Q: The target is a DUF4326 domain-containing protein from Micromonospora, possibly a single domain of it: MIRRRRITLLVVAAQGRVRVQGDLYHPVVPAGAVYVGRQGFGLRRSPWANPFSLREHDRAEALRLYRQWLVGQPALVERARRELAGKRLACWCRVEDPCHADVLTEIIG

The starting binder is an antibody Fv, numbered sequentially along each chain: VH: EVQLQQSGAEVVRSGASVKLSCTASGFKFIPPLFHWVKQRPEKGLEWIGWIFTKGYYEYVPKFQGKATMTADTSSNTAYLQLSSLTSEDTAVYYCNAFQWEGPRFLSYWGQGTLVTVSA VL: DIVMTQSQKFMSTSVGDRVSITCKASQNSDGEWAWYQQKPGQSPKLMIYSAFVPITGVPDRFTGSGSGTDFTLTISNMQSEDLADYFCQQSGGEYYTFGAGTKLELK

Backbone model:
Amino acid sequence: MIRRRRITLLVVAAQGRVRVQGDLYHPVVPAGAVYVGRQGFGLRRSPWANPFSLREHDRAEALRLYRQWLVGQPALVERARRELAGKRLACWCRVEDPCHADVLTEIIG
Amino acid sequence: EVQLQQSGAEVVRSGASVKLSCTASGFKFIPPLFHWVKQRPEKGLEWIGWIFTKGYYEYVPKFQGKATMTADTSSNTAYLQLSSLTSEDTAVYYCNAFQWEGPRFLSYWGQGTLVTVSA
Amino acid sequence: DIVMTQSQKFMSTSVGDRVSITCKASQNSDGEWAWYQQKPGQSPKLMIYSAFVPITGVPDRFTGSGSGTDFTLTISNMQSEDLADYFCQQSGGEYYTFGAGTKLELK
């Protein structure tokens, strides 16, 4: 039971997202992944960073707002299709938690 | 049916201010992100910026200080206030929003609001 | 900002003609440009975005093409309802900018 759930979760996570490795002062973006998060130490803010903070919104609301914010900007969506399609998206979220990278993957298809 | 309904034409004196509105209805995703565009016959279309929910906006630098965008999510309405009006502000002002119908977008425009600045 | 130049302000055409409207950007916008149609007394309508992608409901006769800084809107079998102003727009720069427009007129 637990092995099947974790194997399924890992397969899904491996296809779409990866967590940034290391720590906040020594981040490591896995090879071939594209960082899609906010500005941090050694990490430039991504154009696709989620502007809706989890400090101000619960997760479901932040992701709903992110989706609407993203699709209100067709140029940003089409750029994402060119730059992100076929690549793993790196952010600080745990791979088990819903995040804006999931929204990006869904929209760019 | 999806619509963007704008407030009526304005004739205002130079130096005054005006506040325009754009109300969205029928959108699948609420609130939409509102774009504002200025059109003068000899200057074509100029993008002013966008506003989403309160606190989420962007202006083209030349319009900072001239334009102030606000939004009221309860009425699904965006506002564009223009200050210190001059003859250069005489134009039709449009609101514009998009709806995602994957994999393509639909684009909706308001009917435009003519602002005429008199001396 | 990226300046968009439409060198032809007017184009004379006839129903059934193949019409090509050109636009030049002052610098590369990473293929992020659009075409708008505007008829007298109406608001602009987005026709093509991301250079090649038609908006839902746009007739097949409208085609976007181009690369780098040179972009073209082609109408392969011009109809009377296609008489309008056509504007290019780029969205690859920091801010959106528009061309001054090309008006299609009957000969």
């Amino acid at each position: 039971m637990i092995r099947r759930r974790r194997i399924t979760l890992l397969v899904v996570a491996a296809q779409g997202r990866v967590r940034v490795q290391g720590d906040l002062y020594h981040p490591v973006v896995p090879a071939g992944a594209v960082y899609v998060g906010r500005q941090g130490f050694g990490l430039r803010r991504s154009p696709w960073a989620n502007p809706f903070s989890l400090r101000e919104h619960d997760r479901a609301e932040a992701l709903r707002l992110y989706r609407q914010w993203l699709v209100g900007q067709p140029a940003l969506v089409e750029r994402a299709r060119r730059e992100l399609a076929g690549k793993r998206l790196a952010c600080w979220c745990r791979v088990e938690d819903p995040c804006h990278a999931d929204v990006l993957t869904e929209i760019i298809g | 049916e999806v619509q963007l309904q704008q407030s009526g034409a304005e004739v205002v004196r130079s130096g005054a201010s005006v506040k325009l509105s754009c109300t969205a209805s029928g959108f699948k995703f609420i609130p939409p992100l509102f774009h504002w565009v200025k059109q003068r016959p000899e200057k074509g279309l100029e993008w002013i910026g966008w506003i989403f929910t309160k606190g989420y906006y962007e202006y083209v630098p030349k319009f900072q200080g001239k334009a102030t965008m606000t939004a009221d999510t309860s009425s699904n309405t965006a506002y564009l206030q223009l200050s210190s009006l001059t003859s250069e502000d005489t134009a039709v002002y449009y609101c514009n929003a998009f709806q995602w119908e994957g994999p393509r977008f639909l684009s909706y425009w308001g009917q435009g609001t003519l602002v005429t600045v008199s001396a | 900002d990226i300046v968009m130049t439409q060198s032809q302000k007017f184009m004379s055409t006839s129903v059934g003609d193949r019409v090509s409207i050109t636009c030049k950007a002052s610098q590369n916008s990473d293929g992020e440009w659009a075409w708008y149609q505007q008829k007298p007394g109406q608001s602009p309508k987005l026709m093509i975005y991301s250079a090649f992608v038609p908006i839902t409901g746009v007739p097949d006769r409208f085609t976007g093409s181009g690369s780098g800084t040179d972009f073209t809107l082609t109408i392969s079998n011009m109809q009377s309802e296609d008489l309008a102003d056509y504007f290019c727009q780029q969205s690859g720069g920091e801010y959106y900018t528009f061309g001054a427009g090309t008006k299609l007129e009957l000969k």

What is the site like?

A: It is mostly helical. A largely hydrophobic stretch of the target, including F52, L65, W69, V71, P74 and V77, faces VH, while the target's charged E78 and R82 face VL. All structures and binding effects here come from prediction, not measurement. Each step is compared with the reference, the best design so far.

Q: The first step makes F to Y at position 52 of VH and Y to A at position 49 of VL. Does that weaken or strengthen association with the target?

A: It is predicted to weaken it greatly. In the reference, VH F52 in CDR-H2 nestles against target F52, L65, Q68 and W69, and the framework residue VL Y49 lies against target E78. The variant has no reliable placement. Burying a hydroxyl or losing a ring could each be costly.

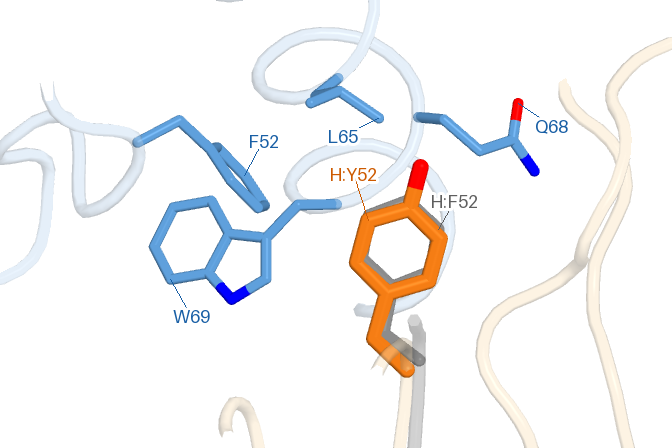
F to Y at position 52 of VH beside target F52, L65, Q68 and W69, with the old side chain gray, the new one orange and target residues blue. Only one of the repeated predictions is pictured each time, with dashes for its possible hydrogen bonds; the text counts only contacts that most of the models share.

Q: Do I to A at position 30 and Y to F at position 56, both in VH, improve, impair or maintain binding?

A: They likely impair it severely. VH I30 makes a backbone hydrogen bond to target R64, and VH Y56 rests on target P51 and F52. Alanine keeps the backbone and phenylalanine keeps the ring, so those contacts don't explain the loss, and the variant's position is uncertain.

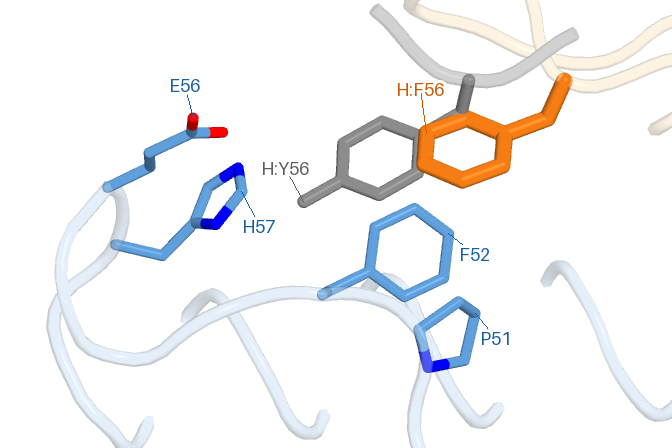
Y to F at position 56 of VH, with target P51, F52, E56 and H57.

Q: Would P to E at position 103 and F to M at position 105, both in VH, make a stronger or weaker candidate?

A: Much weaker, by prediction. In CDR-H3, P103 makes a backbone hydrogen bond to target R81, and F105 covers target V71, P74 and V77. No dependable complex emerges. Losing proline may loosen the loop, but this step doesn't separate the mutations.

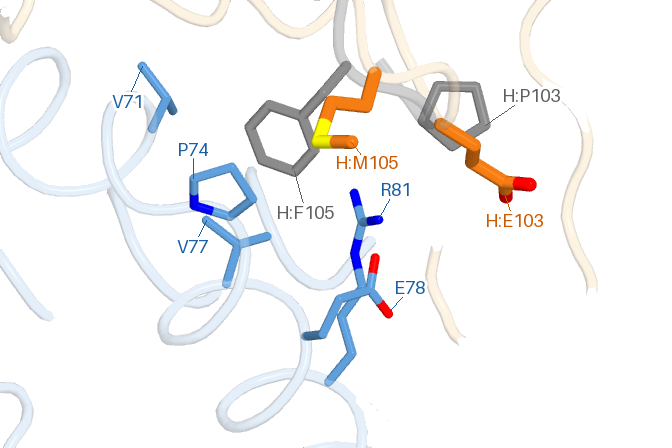
P to E at position 103 and F to M at position 105 of VH, with target V71, P74, V77, E78 and R81.

Q: Does F to L at position 98 of VH, with E to D at position 32 of VL, weaken or strengthen association?

A: It weakens the modelled association sharply. VH F98 touches target P74, while VL E32 lies against target E78 and forms a salt bridge with R82. Both replacements are smaller and may fall short of their partners, though the new contacts are unresolved.

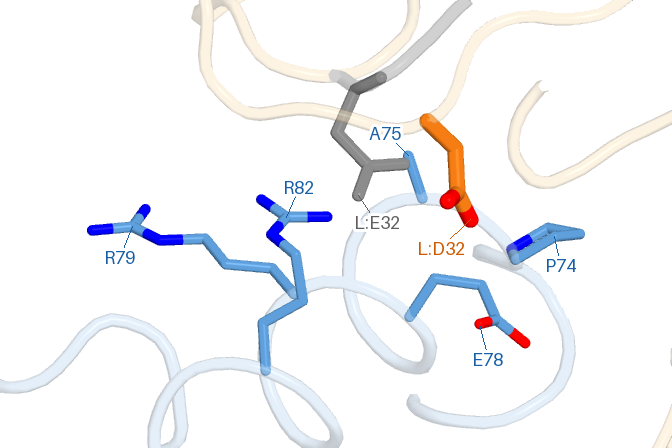
E to D at position 32 of VL, overlaid on the earlier design's pose, with target P74, A75, E78, R79 and R82.

Q: What is the estimate for F to S at position 29 and P to Y at position 103, both in VH?

A: They likely impair binding. Serine at VH 29 still meets target Q68, as phenylalanine does. VH Y103 only grazes target R81, without the backbone hydrogen bond seen with proline. That loss is a plausible cause, although the smaller serine may contribute.

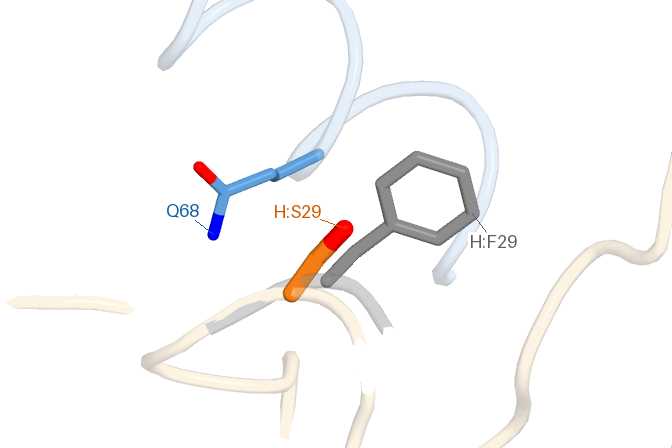
F to S at position 29 of VH, with target Q68.

Q: Would S to Y at position 50 of VL give a stronger or weaker candidate?

A: Weaker, the prediction suggests. This CDR-L2 serine sits against target E78, and with tyrosine the binder cannot be placed with confidence. There may be too little room for a ring.

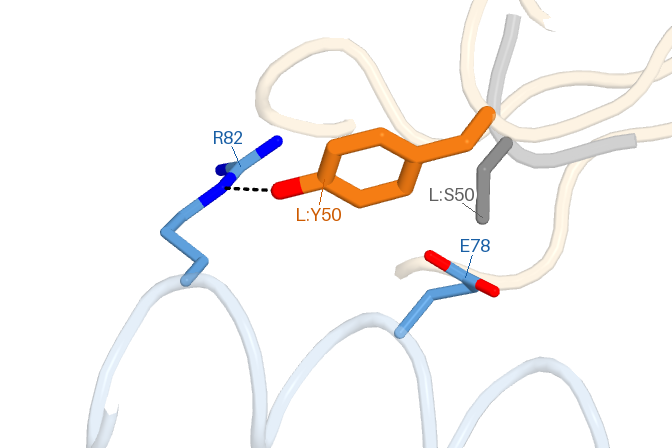
S to Y at position 50 of VL, with target E78 and R82.

Q: Does Y to A at position 56 of VH, with Y to H at position 49 of VL, weaken or strengthen association?

A: It is expected to weaken it greatly. Alanine removes the VH ring lying on target P51 and F52, and histidine offers a smaller, more polar ring where VL meets target E78. Either could matter, and there is no trustworthy structure to consult.

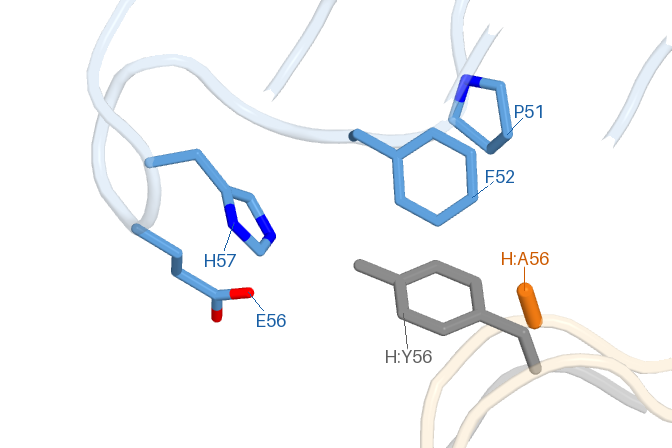
Y to A at position 56 of VH, with target P51, F52, E56 and H57.

Q: Does F to V at position 98 of VH improve, impair or maintain binding?

A: It likely impairs it. The phenylalanine reaches target P74, and a short, branched valine probably fills that space less well. This is an inference, since the variant's binding geometry is unclear.

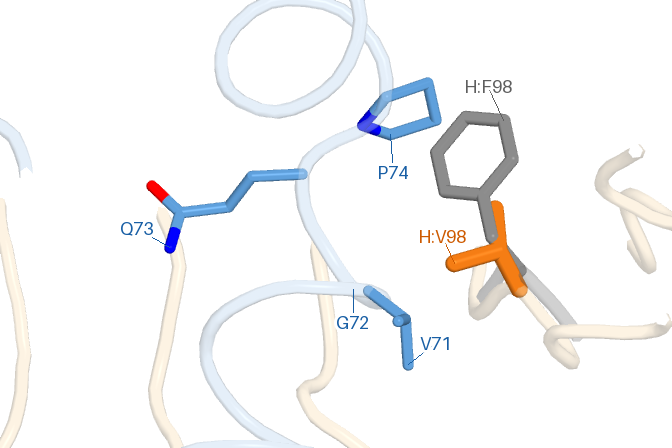
F to V at position 98 of VH, overlaid on the earlier design's pose, with target V71, G72, Q73 and P74.

Q: Would Y to F at position 56 and F to Y at position 105, both in VH, make a stronger or weaker candidate?

A: Weaker, as computed, and with no settled arrangement. One hydroxyl leaves the ring beside target P51 and F52, and another joins the ring facing target V71, P74 and V77. That nonpolar patch may accept a hydroxyl poorly, but neither mutation is isolated here.

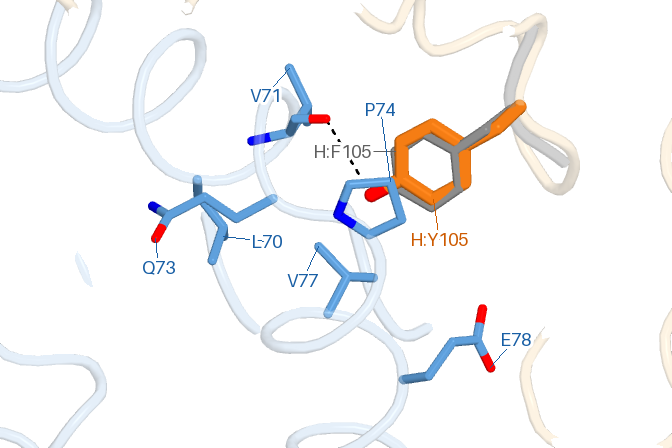
F to Y at position 105 of VH, with target L70, V71, Q73, P74, V77 and E78.

Q: Does V to R at position 53 of VL weaken or strengthen association?

A: It is predicted to strengthen it greatly, and this variant becomes the reference. The CDR-L2 valine has no consistent contact with the target, whereas the long, positive arginine forms a salt bridge with target E78. It also comes near the positive target R81, but the attraction apparently outweighs that repulsion.

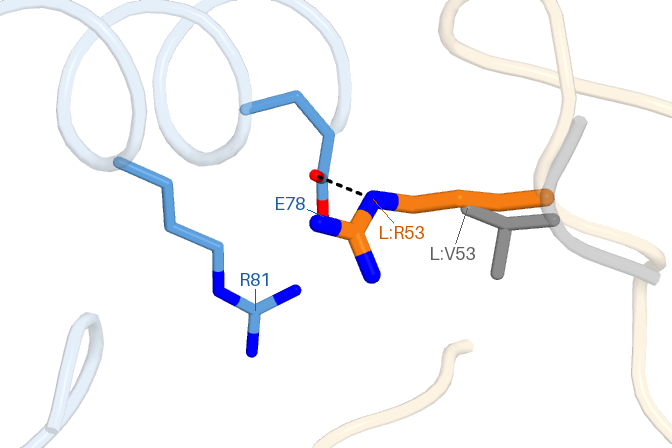
V to R at position 53 of VL, with target E78 and R81.

Q: With VL R53 carried forward, do Y to L at position 56 and F to V at position 105, both in VH, improve, impair or maintain binding?

A: They likely impair it. VH L56 keeps contact with target P51 and F52, and VH K54 newly meets target F52 and L65. VH V105, however, retains only target P74, losing V71 and V77. Poorer coverage of that patch may be the cost, though leucine could share the blame.

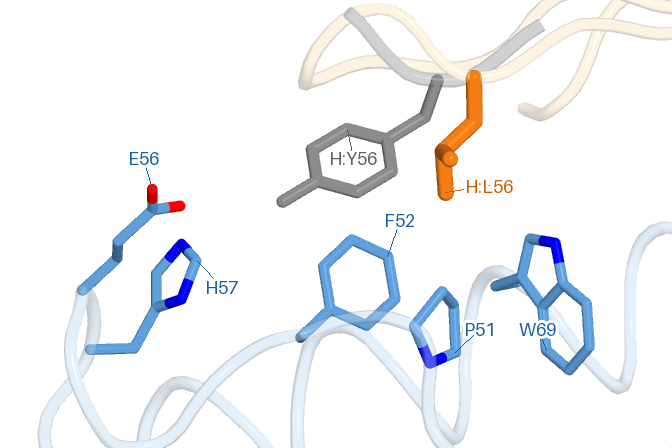
Y to L at position 56 of VH, with target P51, F52, E56, H57 and W69.

Q: Would F to N at position 105 of VH give a stronger or weaker candidate?

A: Far weaker, by prediction. Asparagine hydrogen-bonds to the backbone of target V71 but gives up the hydrophobic contact with V71, P74 and V77. Elsewhere, VH F98 picks up target G72, and VL R53 loses both its salt bridge to target E78 and its proximity to R81. A large nonpolar residue at VH 105 seems to help seat the wider interface.

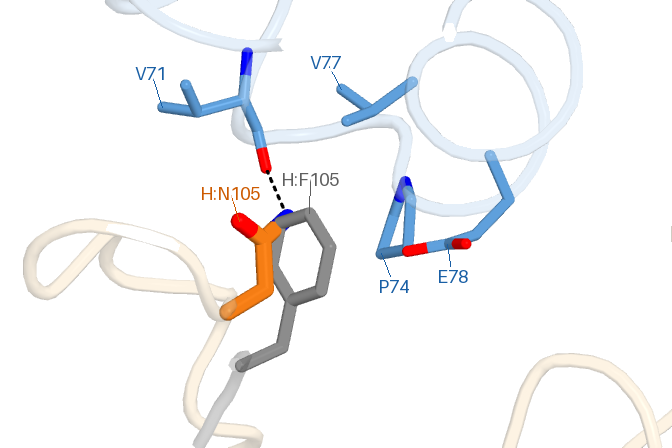
F to N at position 105 of VH, with target V71, P74, V77 and E78.

Q: Do E to L at position 32 and S to W at position 91, both in VL, weaken or strengthen association?

A: They strengthen the predicted association, and both join VL R53 in the reference. VL L32 gives up glutamate's salt bridge to target R82 but lies along E78, R79 and R82, probably against their hydrocarbon stems. VL W91 spans target P74, A75 and E78, where serine meets only A75. Backbone hydrogen bonds also appear between VL G31 and target R82 and, once again, between VH I30 and target R64. Broader packing may repay the lost charge pair, but the credit is joint.

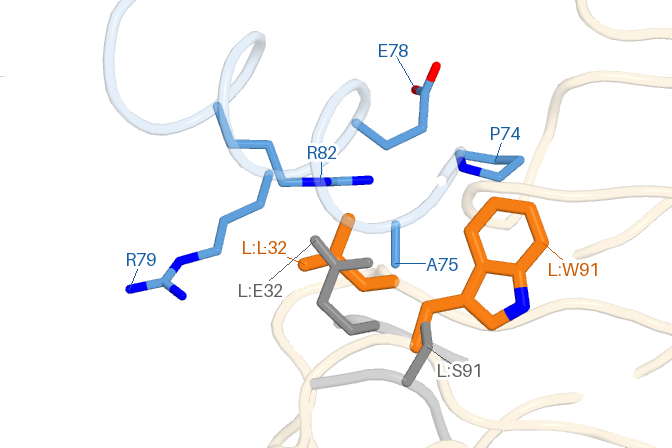
E to L at position 32 and S to W at position 91 of VL, with target P74, A75, E78, R79 and R82.

Q: What is the estimate for F to H at position 52 and F to V at position 98, both in VH?

A: They likely impair binding severely. VH H52 trades close contact with target F52, L65, Q68 and W69 for a hydrogen bond to Q68. VH V98 touches target G72 as well as P74, and VL S50 gains a backbone hydrogen bond to target R82. But VH I30 loses its bond to target R64, and VH F105 slips off target V71 and V77. Histidine probably suits the hydrophobic cluster poorly, although valine alone is already unfavorable in the starting design.

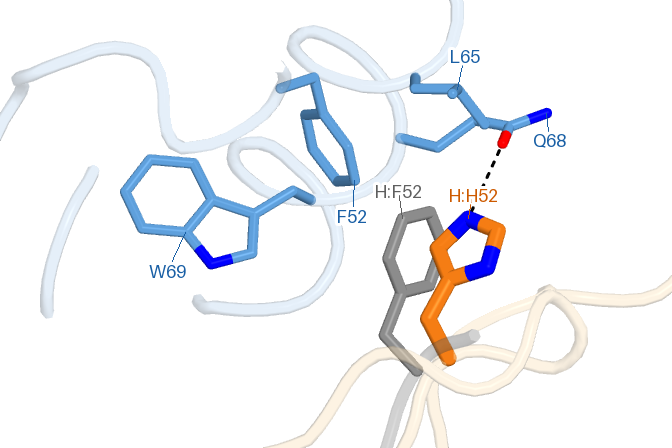
F to H at position 52 of VH, with target F52, L65, Q68 and W69.

Q: Would F to W at position 98 and F to M at position 105, both in VH, make a stronger or weaker candidate?

A: Neither; it is predicted to be about equivalent, so the reference stays. VH W98 keeps target P74 and adds G72, while VH M105 covers target V71, P74 and V77 as phenylalanine does. VL Y96 gains contact with target P74 and a hydrogen bond to the A75 backbone. Methionine's fit here points to P to E at position 103 of VH as the trouble in their earlier pairing, though the surrounding sequence differs.

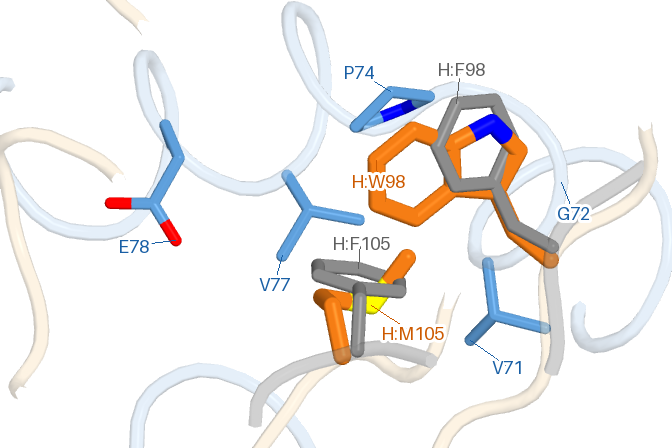
F to W at position 98 and F to M at position 105 of VH, with target V71, G72, P74, V77 and E78.

Q: Does Y to F at position 56 of VH, on its own, weaken or strengthen association?

A: It does neither appreciably in the prediction, and the reference is unchanged. Either ring rests on target P51 and F52, so the hydroxyl looks dispensable. This suggests that its earlier partners, VH A30 and VH Y105, account for those losses, albeit against a different reference.

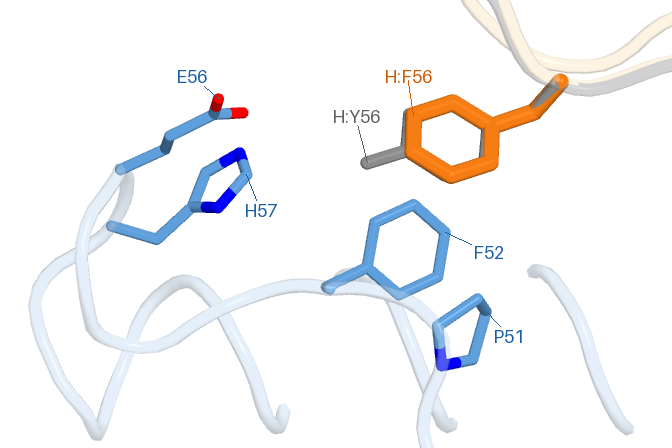
Y to F at position 56 of VH, with target P51, F52, E56 and H57.

Q: Which design is best overall?

A: The one with V to R at position 53, E to L at position 32 and S to W at position 91, all in VL. Its modelled interface is confident, and it is predicted to bind far better than the start: VH: EVQLQQSGAEVVRSGASVKLSCTASGFKFIPPLFHWVKQRPEKGLEWIGWIFTKGYYEYVPKFQGKATMTADTSSNTAYLQLSSLTSEDTAVYYCNAFQWEGPRFLSYWGQGTLVTVSA VL: DIVMTQSQKFMSTSVGDRVSITCKASQNSDGLWAWYQQKPGQSPKLMIYSAFRPITGVPDRFTGSGSGTDFTLTISNMQSEDLADYFCQQWGGEYYTFGAGTKLELK

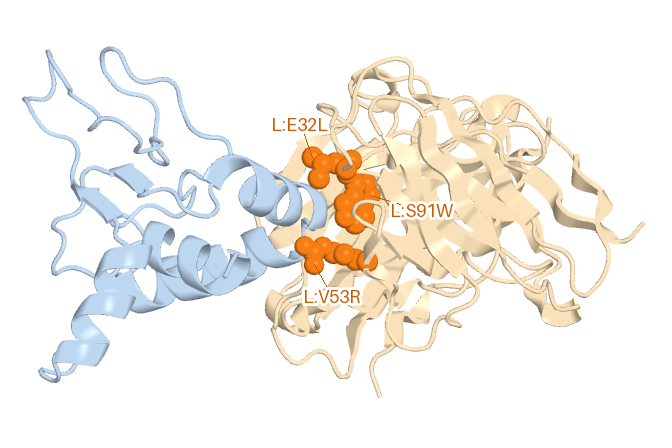
The whole final complex, with the target pale blue, the binder pale orange and the side chains that differ from the start as orange spheres.

Q: What does this target want from a binder?

A: The predictions favor large hydrophobic side chains on VH: phenylalanine at 52 against target F52, L65 and W69, an aromatic ring at 56 over target P51 and F52, and another at 98 beside target P74. VH 105 does best spanning target V71, P74 and V77, with phenylalanine or, alongside VH W98, methionine. On VL, they favor arginine at 53 to pair with target E78, and leucine at 32 together with tryptophan at 91 to cover the helix from target P74 to R82.

They disfavor small or polar replacements in the VH hydrophobic contacts, even when a hydrogen bond is gained, and a bulky ring at VL 50. VH I30, VH P103 and VL Y49 also look worth keeping, though that evidence comes only from paired mutations.